The target is a putative PIN-family toxin component of a toxin-antitoxin system from unclassified Verrucomicrobiota, possibly a single domain of it: MKVVFDTNIVASACFWRGTPFDCLVAWAQGRCDAVVSPAILAEYHEILEELRLEYPNRKTVQWADALAGSALLVFPSERATGATTDFDDEMILECALAAEADYIITGDKKHLLPLIEYHGTRIITATVFLRLVAG

The starting binder is a nanobody, numbered sequentially along its chain: QVQLQESGGGLVQAGGSLRLSCTYSGQLFGVVAMGWFRQAPGKERETVATILTLVDSTQYADAVKGRFTISRDNAKDTVYLEMNSLKPEDTAVYYCASLRLGYSRYVAVNWGQGTQVTVSS

In silico complex, binder last:
Amino acid sequence: MKVVFDTNIVASACFWRGTPFDCLVAWAQGRCDAVVSPAILAEYHEILEELRLEYPNRKTVQWADALAGSALLVFPSERATGATTDFDDEMILECALAAEADYIITGDKKHLLPLIEYHGTRIITATVFLRLVAG
Amino acid sequence: QVQLQESGGGLVQAGGSLRLSCTYSGQLFGVVAMGWFRQAPGKERETVATILTLVDSTQYADAVKGRFTISRDNAKDTVYLEMNSLKPEDTAVYYCASLRLGYSRYVAVNWGQGTQVTVSS
């Protein structure tokens, strides 16, 4: 199954041990195929840089570098303009469309989760994803 | 590229213990896990244990759970396999491998040359 991790999932997984972290462990264990685009990787690094300034003494795990080296890379050509009111969420939808992803994993209750799905890609929480790959 | 060298194999009586070592060199870019595999004569190579490169998360084959422990020492660039309560059916050539992801499964990037483990009854 192909999945796109929203930036809030990757960022949380880098800094804290919670359900987003467990999602990235499941990926690294081969339980799903993560998909990224150049735009998403750039956003991951930008947000992680901001969080490193906010939490300078926190030991982190380099999930974004692991995704850059081992995730499936796609190059979106179709725009998701107007699918959500948040421009940063448009790149997540564009990546999912280009990959024909099965899922988007997000904690965004305001913009992404209310869509439920986008062109055949289901939008789910980290908790729901962990149940799908547990067994 | 990662280069791998196993050591620590040998002959041991059933119920005994061995520790295998795998020293690696080179860059781990694209590598998400390290693993131990084994192949008995006339059988297919099988996974024994894996450990992620970024965190202390391990996985074991059912046949070895509770008896074998995989670990890493980052200061020595070494992956270990502690094998306890050894059985004759553990007799095999043991291989270390660096692993990347390929469509929801591990794919070996590099293999070591292997080290023989022989467990006598």
């Amino acid at each position: 199954m192909k999945v796109v991790f929203d930036t809030n999932i990757v960022a949380s997984a880098c800094f804290w041990r919670g359900t987003p972290f467990d999602c990235l462990v499941a990926w690294a264990q081969g339980r799903c195929d993560a998909v990224v685009s150049p735009a998403i990787l750039a956003e991951y690094h930008e947000i992680l840089e901001e969080l490193r300034l906010e939490y300078p003494n926190r030991k982190t795990v380099q999930w974004a570098d692991a995704l850059a080296g081992s995730a499936l890379l796609v190059f979106p050509s179709e725009r998701a303009t107007g699918a959500t009111t948040d421009f940063d969420d448009e790149m997540i939808l564009e990546c999912a469309l280009a990959a024909e992803a099965d899922y988007i994993i997000t904690g965004d209750k305001k913009h992404l989760l209310p869509l439920i799905e986008y062109h055949g890609t289901r939008i789910i929480t980290a908790t729901v994803f962990l149940r799908l790959v547990a067994g | 590229q990662v280069q791998l060298q196993e050591s620590g194999g040998g002959l041991v009586q059933a119920g005994g213990s061995l520790r295998l070592s795998c020293t690696y060199s080179g860059q781990l870019f694209g590598v998400v896990a390290m693993g131990w595999f084994r192949q008995a004569p006339g059988k297919e190579r099988e996974t024994v244990a894996t450990i992620l490169t970024l965190v202390d998360s391990t996985q074991y084959a059912d046949a070895v759970k509770g008896r074998f422990t995989i670990s890493r020492d980052n200061a020595k660039d070494t992956v270990y396999l502690e094998m306890n309560s050894l059985k004759p059916e553990d007799t095999a050539v043991y291989y270390c491998a660096s692993l990347r992801l390929g469509y929801s499964r591990y794919v070996a990037v590099n293999w070591g040359q292997g080290t023989q483990v022989t467990v006598s009854s």

The site centers on the target's helical residues Phe21, Val25, Trp27, Ala28 and Gln29, together with Val61, Trp63 and the strand residue Asp33. The nanobody's CDR2 lies against the target's Phe21, Ala28, Gln29, Val61 and Trp63, while its CDR3 covers target residues Trp27 to Gln29 and hydrogen-bonds to Asp33. Every structure here is modelled, and every effect on binding is a computed judgment of that model, not a measurement. Each mutant is built on the baseline, the best design so far, and compared with it.

Q59M/Y103Q/Y106W, spanning CDR2 and CDR3, is predicted to weaken binding greatly. In the baseline, Gln59 rests on the target's Gln29, Tyr103 on its Leu72, and Tyr106 on its Ala28 and Gln29, with a hydrogen bond to the Ala28 backbone. The mutant cannot be placed reliably, so the cause is unclear.

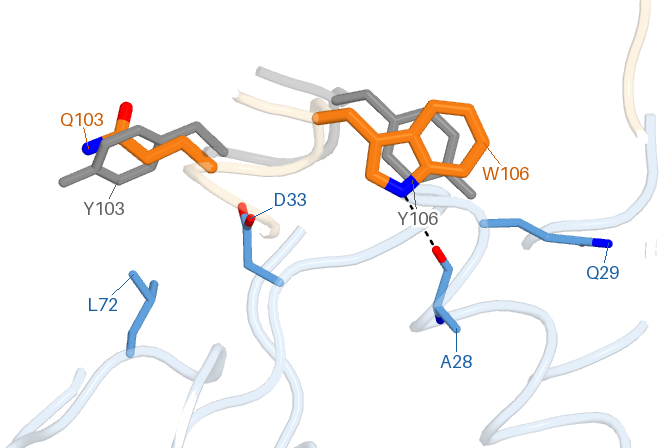
Y106W and Y103Q near target Ala28, Gln29, Asp33 and Leu72, with old side chains gray, new ones orange and target residues blue. Dashes in these pictures mark polar contacts in a single prediction; the text goes by what most predictions agree on, which may be fewer bonds.

Y103N/Y106F is expected to be a much weaker binder. It removes the ring that meets the target's Leu72 and the hydroxyl available to bond with its Ala28, but without a dependable model neither loss can be blamed.

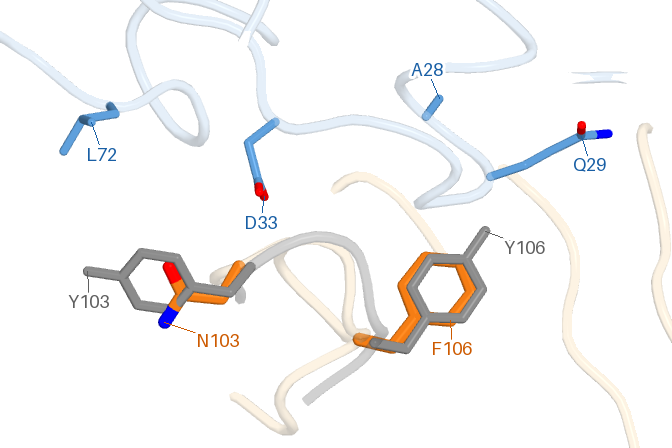
Y106F and Y103N beside target Ala28, Gln29, Asp33 and Leu72.

Y106L alone is computed to be favorable and becomes the baseline. Leucine gives up the contacts with target Ala28 but still packs against Gln29. Its neighbor Arg105 gains a backbone-to-backbone hydrogen bond with the target's Gly30, and in CDR2, Val55 reaches the target's Trp63 while Ser57 loses its bond to Gln29. The smaller side chain may let CDR3 settle closer.

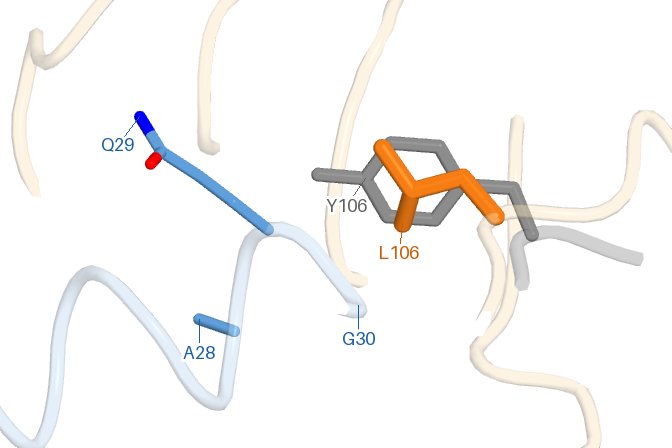
Y106L with target Ala28, Gln29 and Gly30.

V32I/L54F/L106R, with a mutation in each CDR, is predicted to weaken binding sharply. Val32 only grazes the target's Ala28 and Ser70, Leu54 sits on its Val61 and Trp63, and Leu106 on its Gln29. Arginine brings a long, charged side chain to a packing position, though no credible complex emerges to test that explanation.

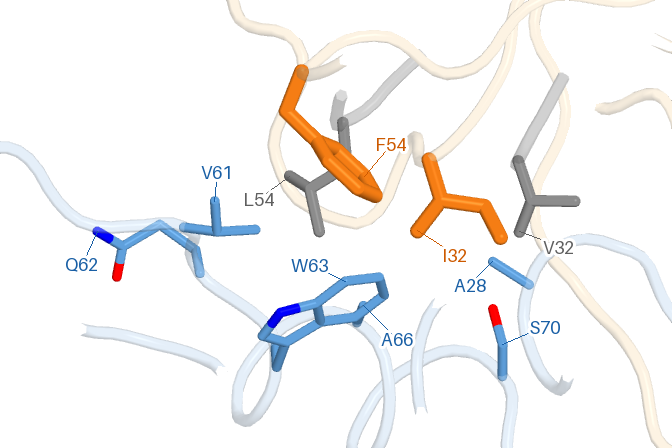
L54F and V32I among target Ala28, Val61, Trp63, Ala66 and Ser70.

G30R/L52Y/S104K is computed to be strongly unfavorable, again with no trustworthy placement. All three residues grow: CDR1's Gly30 near the target's Ser70, Leu52 against its Val25, Ala28 and Gln29, and Ser104, which hydrogen-bonds to its Asp33. Crowding is plausible, and offering that aspartate a lysine does not rescue the combination.

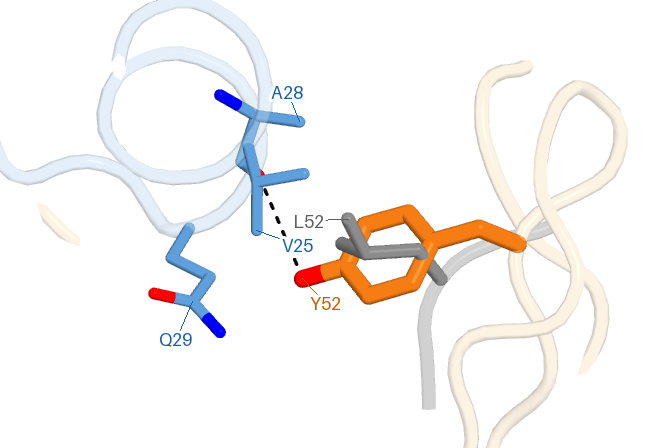
L52Y next to target Val25, Ala28 and Gln29.

Y103F is predicted to leave binding essentially unchanged and is not kept. Either ring lies against the target's Leu72, so this CDR3 hydroxyl seems dispensable.

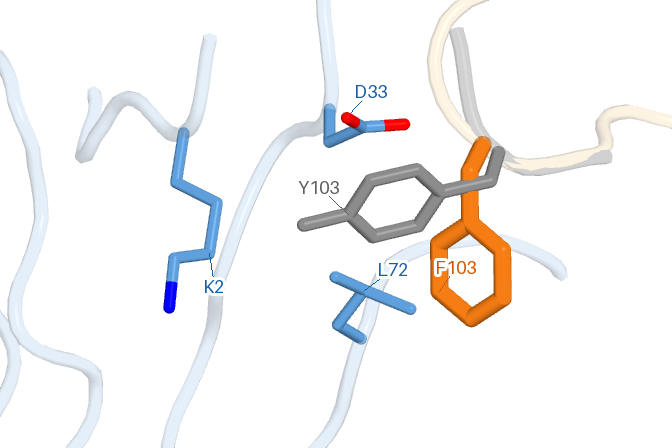
Y103F with target Lys2, Asp33 and Leu72.

L54F/S57V/Y103F is expected to be a stronger binder, and all three mutations carry forward. In CDR2, Phe54 keeps the target's Val61 and Trp63 and adds Ala66. Ser57 hardly met the target, whereas Val57 packs on its Phe21 and Val25, a nonpolar surface suited to a hydrophobic partner. These gains apparently outweigh some losses: Phe103 leaves target Leu72, Leu52 leaves target Gln29, and Val55 leaves target Trp63.

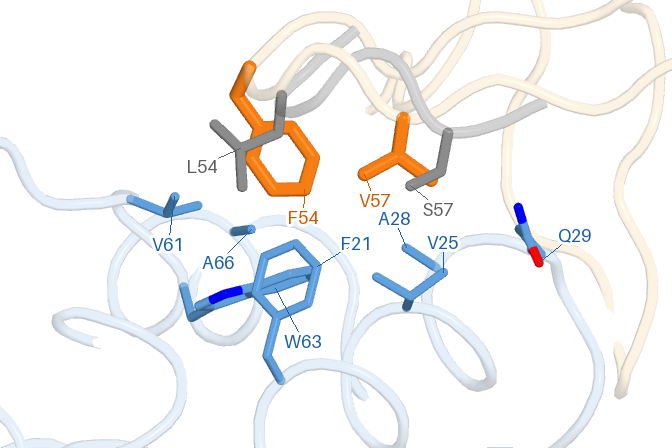
L54F and S57V against target Phe21, Val25, Val61, Trp63 and Ala66.

L101Y/F103K, both in CDR3, is predicted to weaken binding severely, and its position on the target is uncertain. Leu101 packs on the target's Trp27 and Ala28, where tyrosine may be too bulky. Phe103 only brushes the target's Asp33, and putting a positive charge there does not save the mutant.

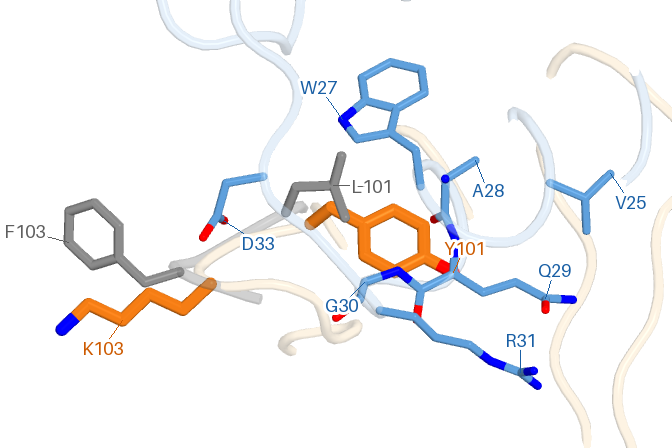
L101Y and F103K, laid onto the earlier design's pose, near target Trp27, Ala28 and Asp33.

L52P is computed to be highly unfavorable, leaving no convincing complex. Leu52 contacts the target's Ala28. Proline shortens that reach, removes a backbone NH and restricts the chain, so it may distort CDR2 as well.

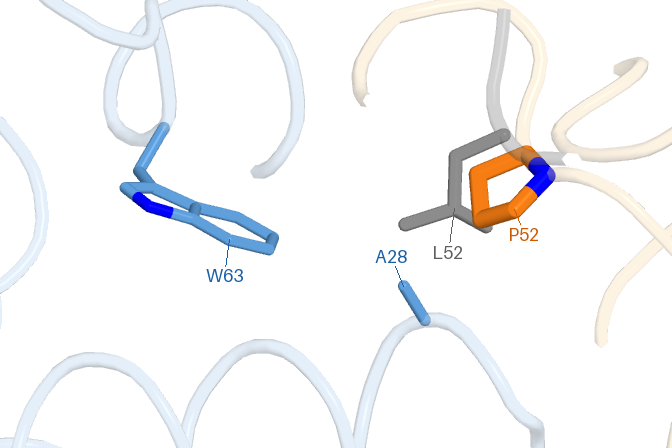
L52P near target Ala28 and Trp63.

F54G/L101F/S104Y is expected to be a far weaker binder. It strips away the ring covering the target's Val61, Trp63 and Ala66, and introduces rings at the positions facing its Trp27 and Asp33. The model is too uncertain to separate these effects.

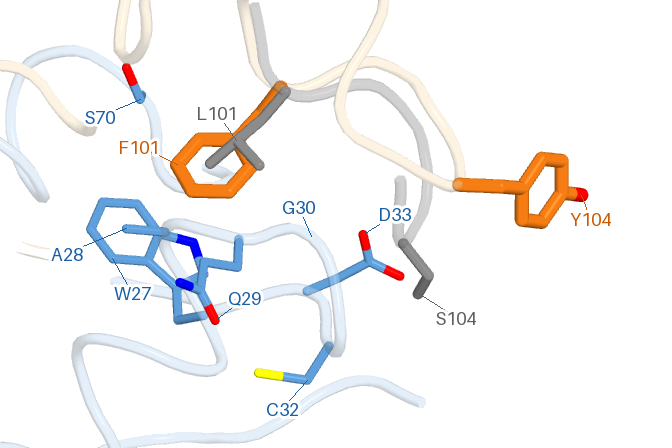
L101F and S104Y, laid onto the earlier design's pose, near target Trp27, Ala28 and Asp33.

F54L/G102P/L106Y is predicted to weaken binding markedly. Leu54 trades the target's Ala66 for Gln62, and Tyr106 bonds to its Ala28 backbone again. Pro102 skims target Ser70, where glycine skimmed Asp33. Despite new contacts elsewhere, Val57 loses the target's Phe21 and Arg105 its bond to target Gly30. The other two mutations restore starting residues, so a proline-stiffened CDR3 is the likeliest cause.

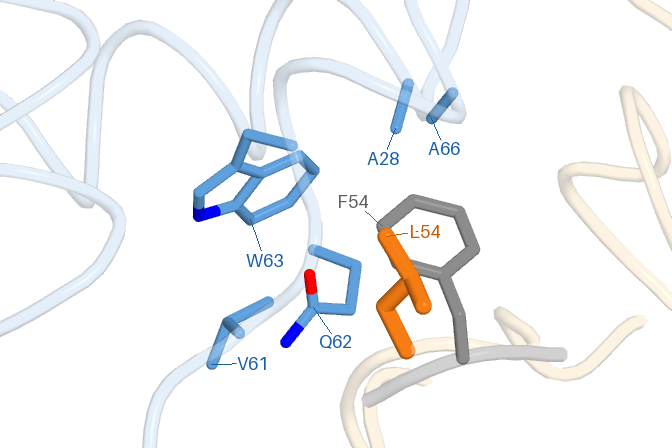
F54L with target Val61, Gln62, Trp63 and Ala66.

L101V/G102K/F103G is computed to be very unfavorable. Val101 still packs on the target's Trp27 and Ala28 and adds a backbone bond to its Ser70, but Lys102 finds no stable partner and Gly103 scarcely meets the target. Ser104 loses its hydrogen bonds to target Asp33, and Phe54 slips off target Trp63. New CDR1 contacts do not appear to compensate.

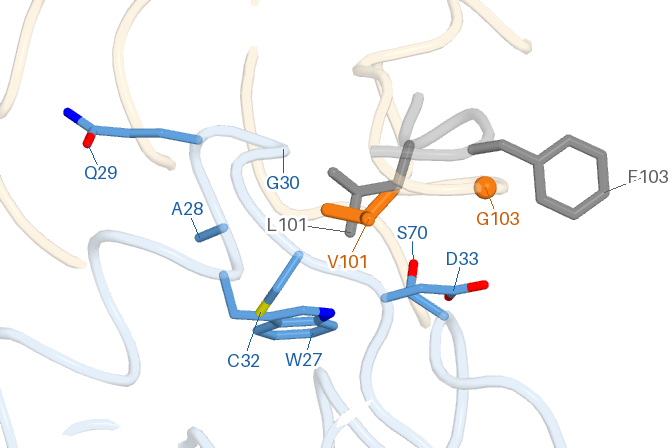
L101V and F103G near target Trp27, Ala28, Asp33 and Ser70.

F54L/S104T is expected to be a much weaker binder. Leu54 no longer reaches the target's Ala66, and Val57 loses its contact with target Phe21. Thr104 keeps the backbone bond to the target's Asp33 but not the side-chain bond, perhaps because its extra methyl group turns the hydroxyl away.

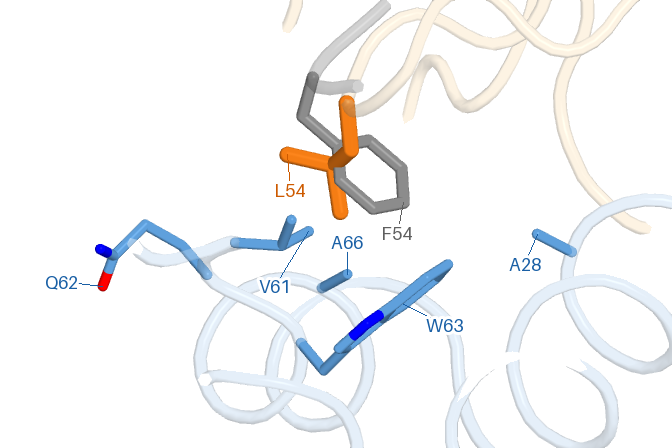
F54L beside target Val61, Trp63 and Ala66.

F54L/F103Y/L106Y is computed to be about neutral, so the baseline stays. Leu54 again misses the target's Ala66, but Tyr103 regains its Leu72 and Tyr106 the bond to its Ala28. This mutant is simply the starting nanobody plus S57V, so Val57 alone is enough to match the predicted gains so far. It also shows that Leu54 can be tolerated, which points toward G102P and S104T in the earlier mutants containing F54L.

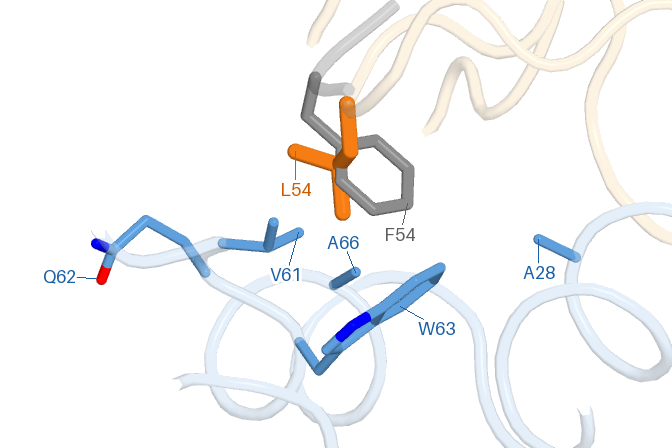
F54L among target Ala28, Val61, Gln62, Trp63 and Ala66.

V32I/T58S is predicted to strengthen binding and becomes the baseline. In CDR1, valine only grazed the target, while the longer isoleucine packs on its Trp27 and Ala28. CDR2's residue 58 stays at the fringe of target Gln29 either way. The added packing is the likelier explanation, although the two mutations are not tested separately.

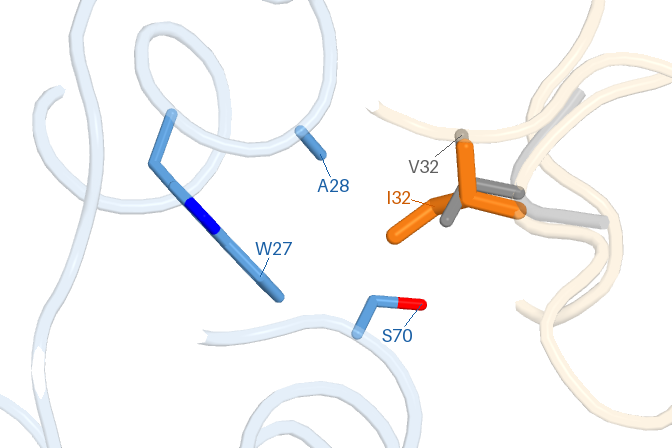
V32I with target Trp27, Ala28 and Ser70.

I32V/V55A/L101I is computed to be deeply unfavorable and yields no reliable complex. It trims Val55, which lies on the target's Phe21 and Val61, and alters both residues covering its Trp27 and Ala28. Everything remains hydrophobic, which suggests that size and shape matter too.

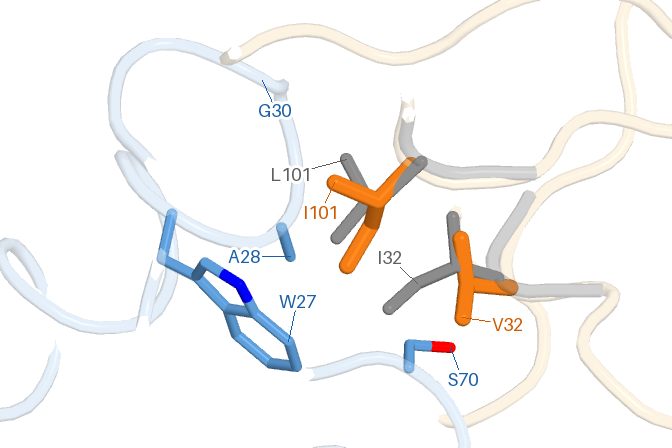
L101I and I32V, laid onto the earlier design's pose, near target Trp27 and Ala28.

G30S/L101F/L106I is predicted to weaken binding substantially. CDR1's Ser30, like glycine, stays at the edge of the target's Gly69 and Ser70. Phe101 keeps target Trp27 but exchanges Ala28 for Gly30 and Ser70, while Ile106 touches target Gln29 and Gly30. The backbone bonds from Ser104 to target Asp33 and from Arg105 to target Gly30 disappear, suggesting that the new side chains displace CDR3.

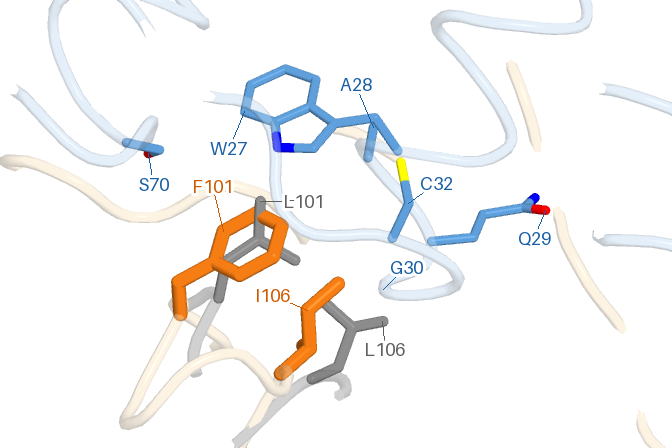
L101F and L106I around target Trp27, Ala28, Gln29, Gly30 and Ser70.

I32L/Q59K/L101F is expected to be a far weaker binder. It reshapes the pair on the target's Trp27 and Ala28 and puts a charge beside its Gln29. No dependable model explains the result, though every mutant containing L101F fares badly.

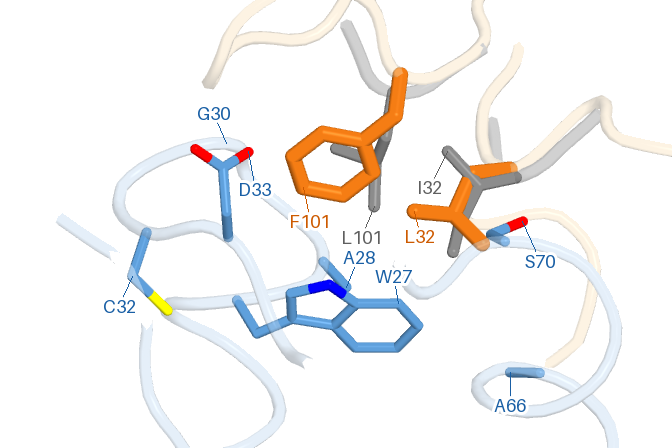
L101F and I32L near target Trp27, Ala28, Ala66 and Ser70.

The best design overall is V32I/L54F/S57V/T58S/Y103F/Y106L, which has a confidently modelled interface and is expected to be a much stronger binder than the starting nanobody: QVQLQESGGGLVQAGGSLRLSCTYSGQLFGVIAMGWFRQAPGKERETVATILTFVDVSQYADAVKGRFTISRDNAKDTVYLEMNSLKPEDTAVYYCASLRLGFSRLVAVNWGQGTQVTVSS

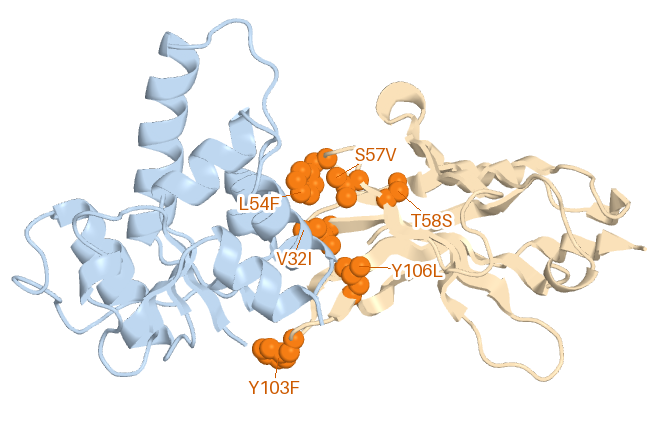
The final complex, with the target pale blue, the nanobody pale orange and side chains that differ from the start as orange spheres.

Against this target, the predictions favor closely fitted hydrophobic side chains alongside a hydrogen-bonded CDR3. The target's Phe21 and Val25 suit valine at nanobody position 57, with Val55 bridging to target Val61. Its Trp27 and Ala28 suit the aliphatic Ile32 and Leu101, with Leu52 also on Ala28. Its Val61 and Trp63 accept phenylalanine or leucine at position 54. Its Gln29 is covered by Gln59 and Leu106, though tyrosine at 106 also serves once Val57 is present, and position 103 takes either tyrosine or phenylalanine. On the polar side, the models favor the small Ser104 bonding to target Asp33, and the final design adds a bond from Arg105's backbone to target Gly30.

The clearest mutation to avoid is proline at 52. Replacing Gly102 or Ser104, putting a ring at 101, shrinking Val55 and adding positive charges at the interface all accompany large predicted losses, but only in combinations, so those warnings are less certain.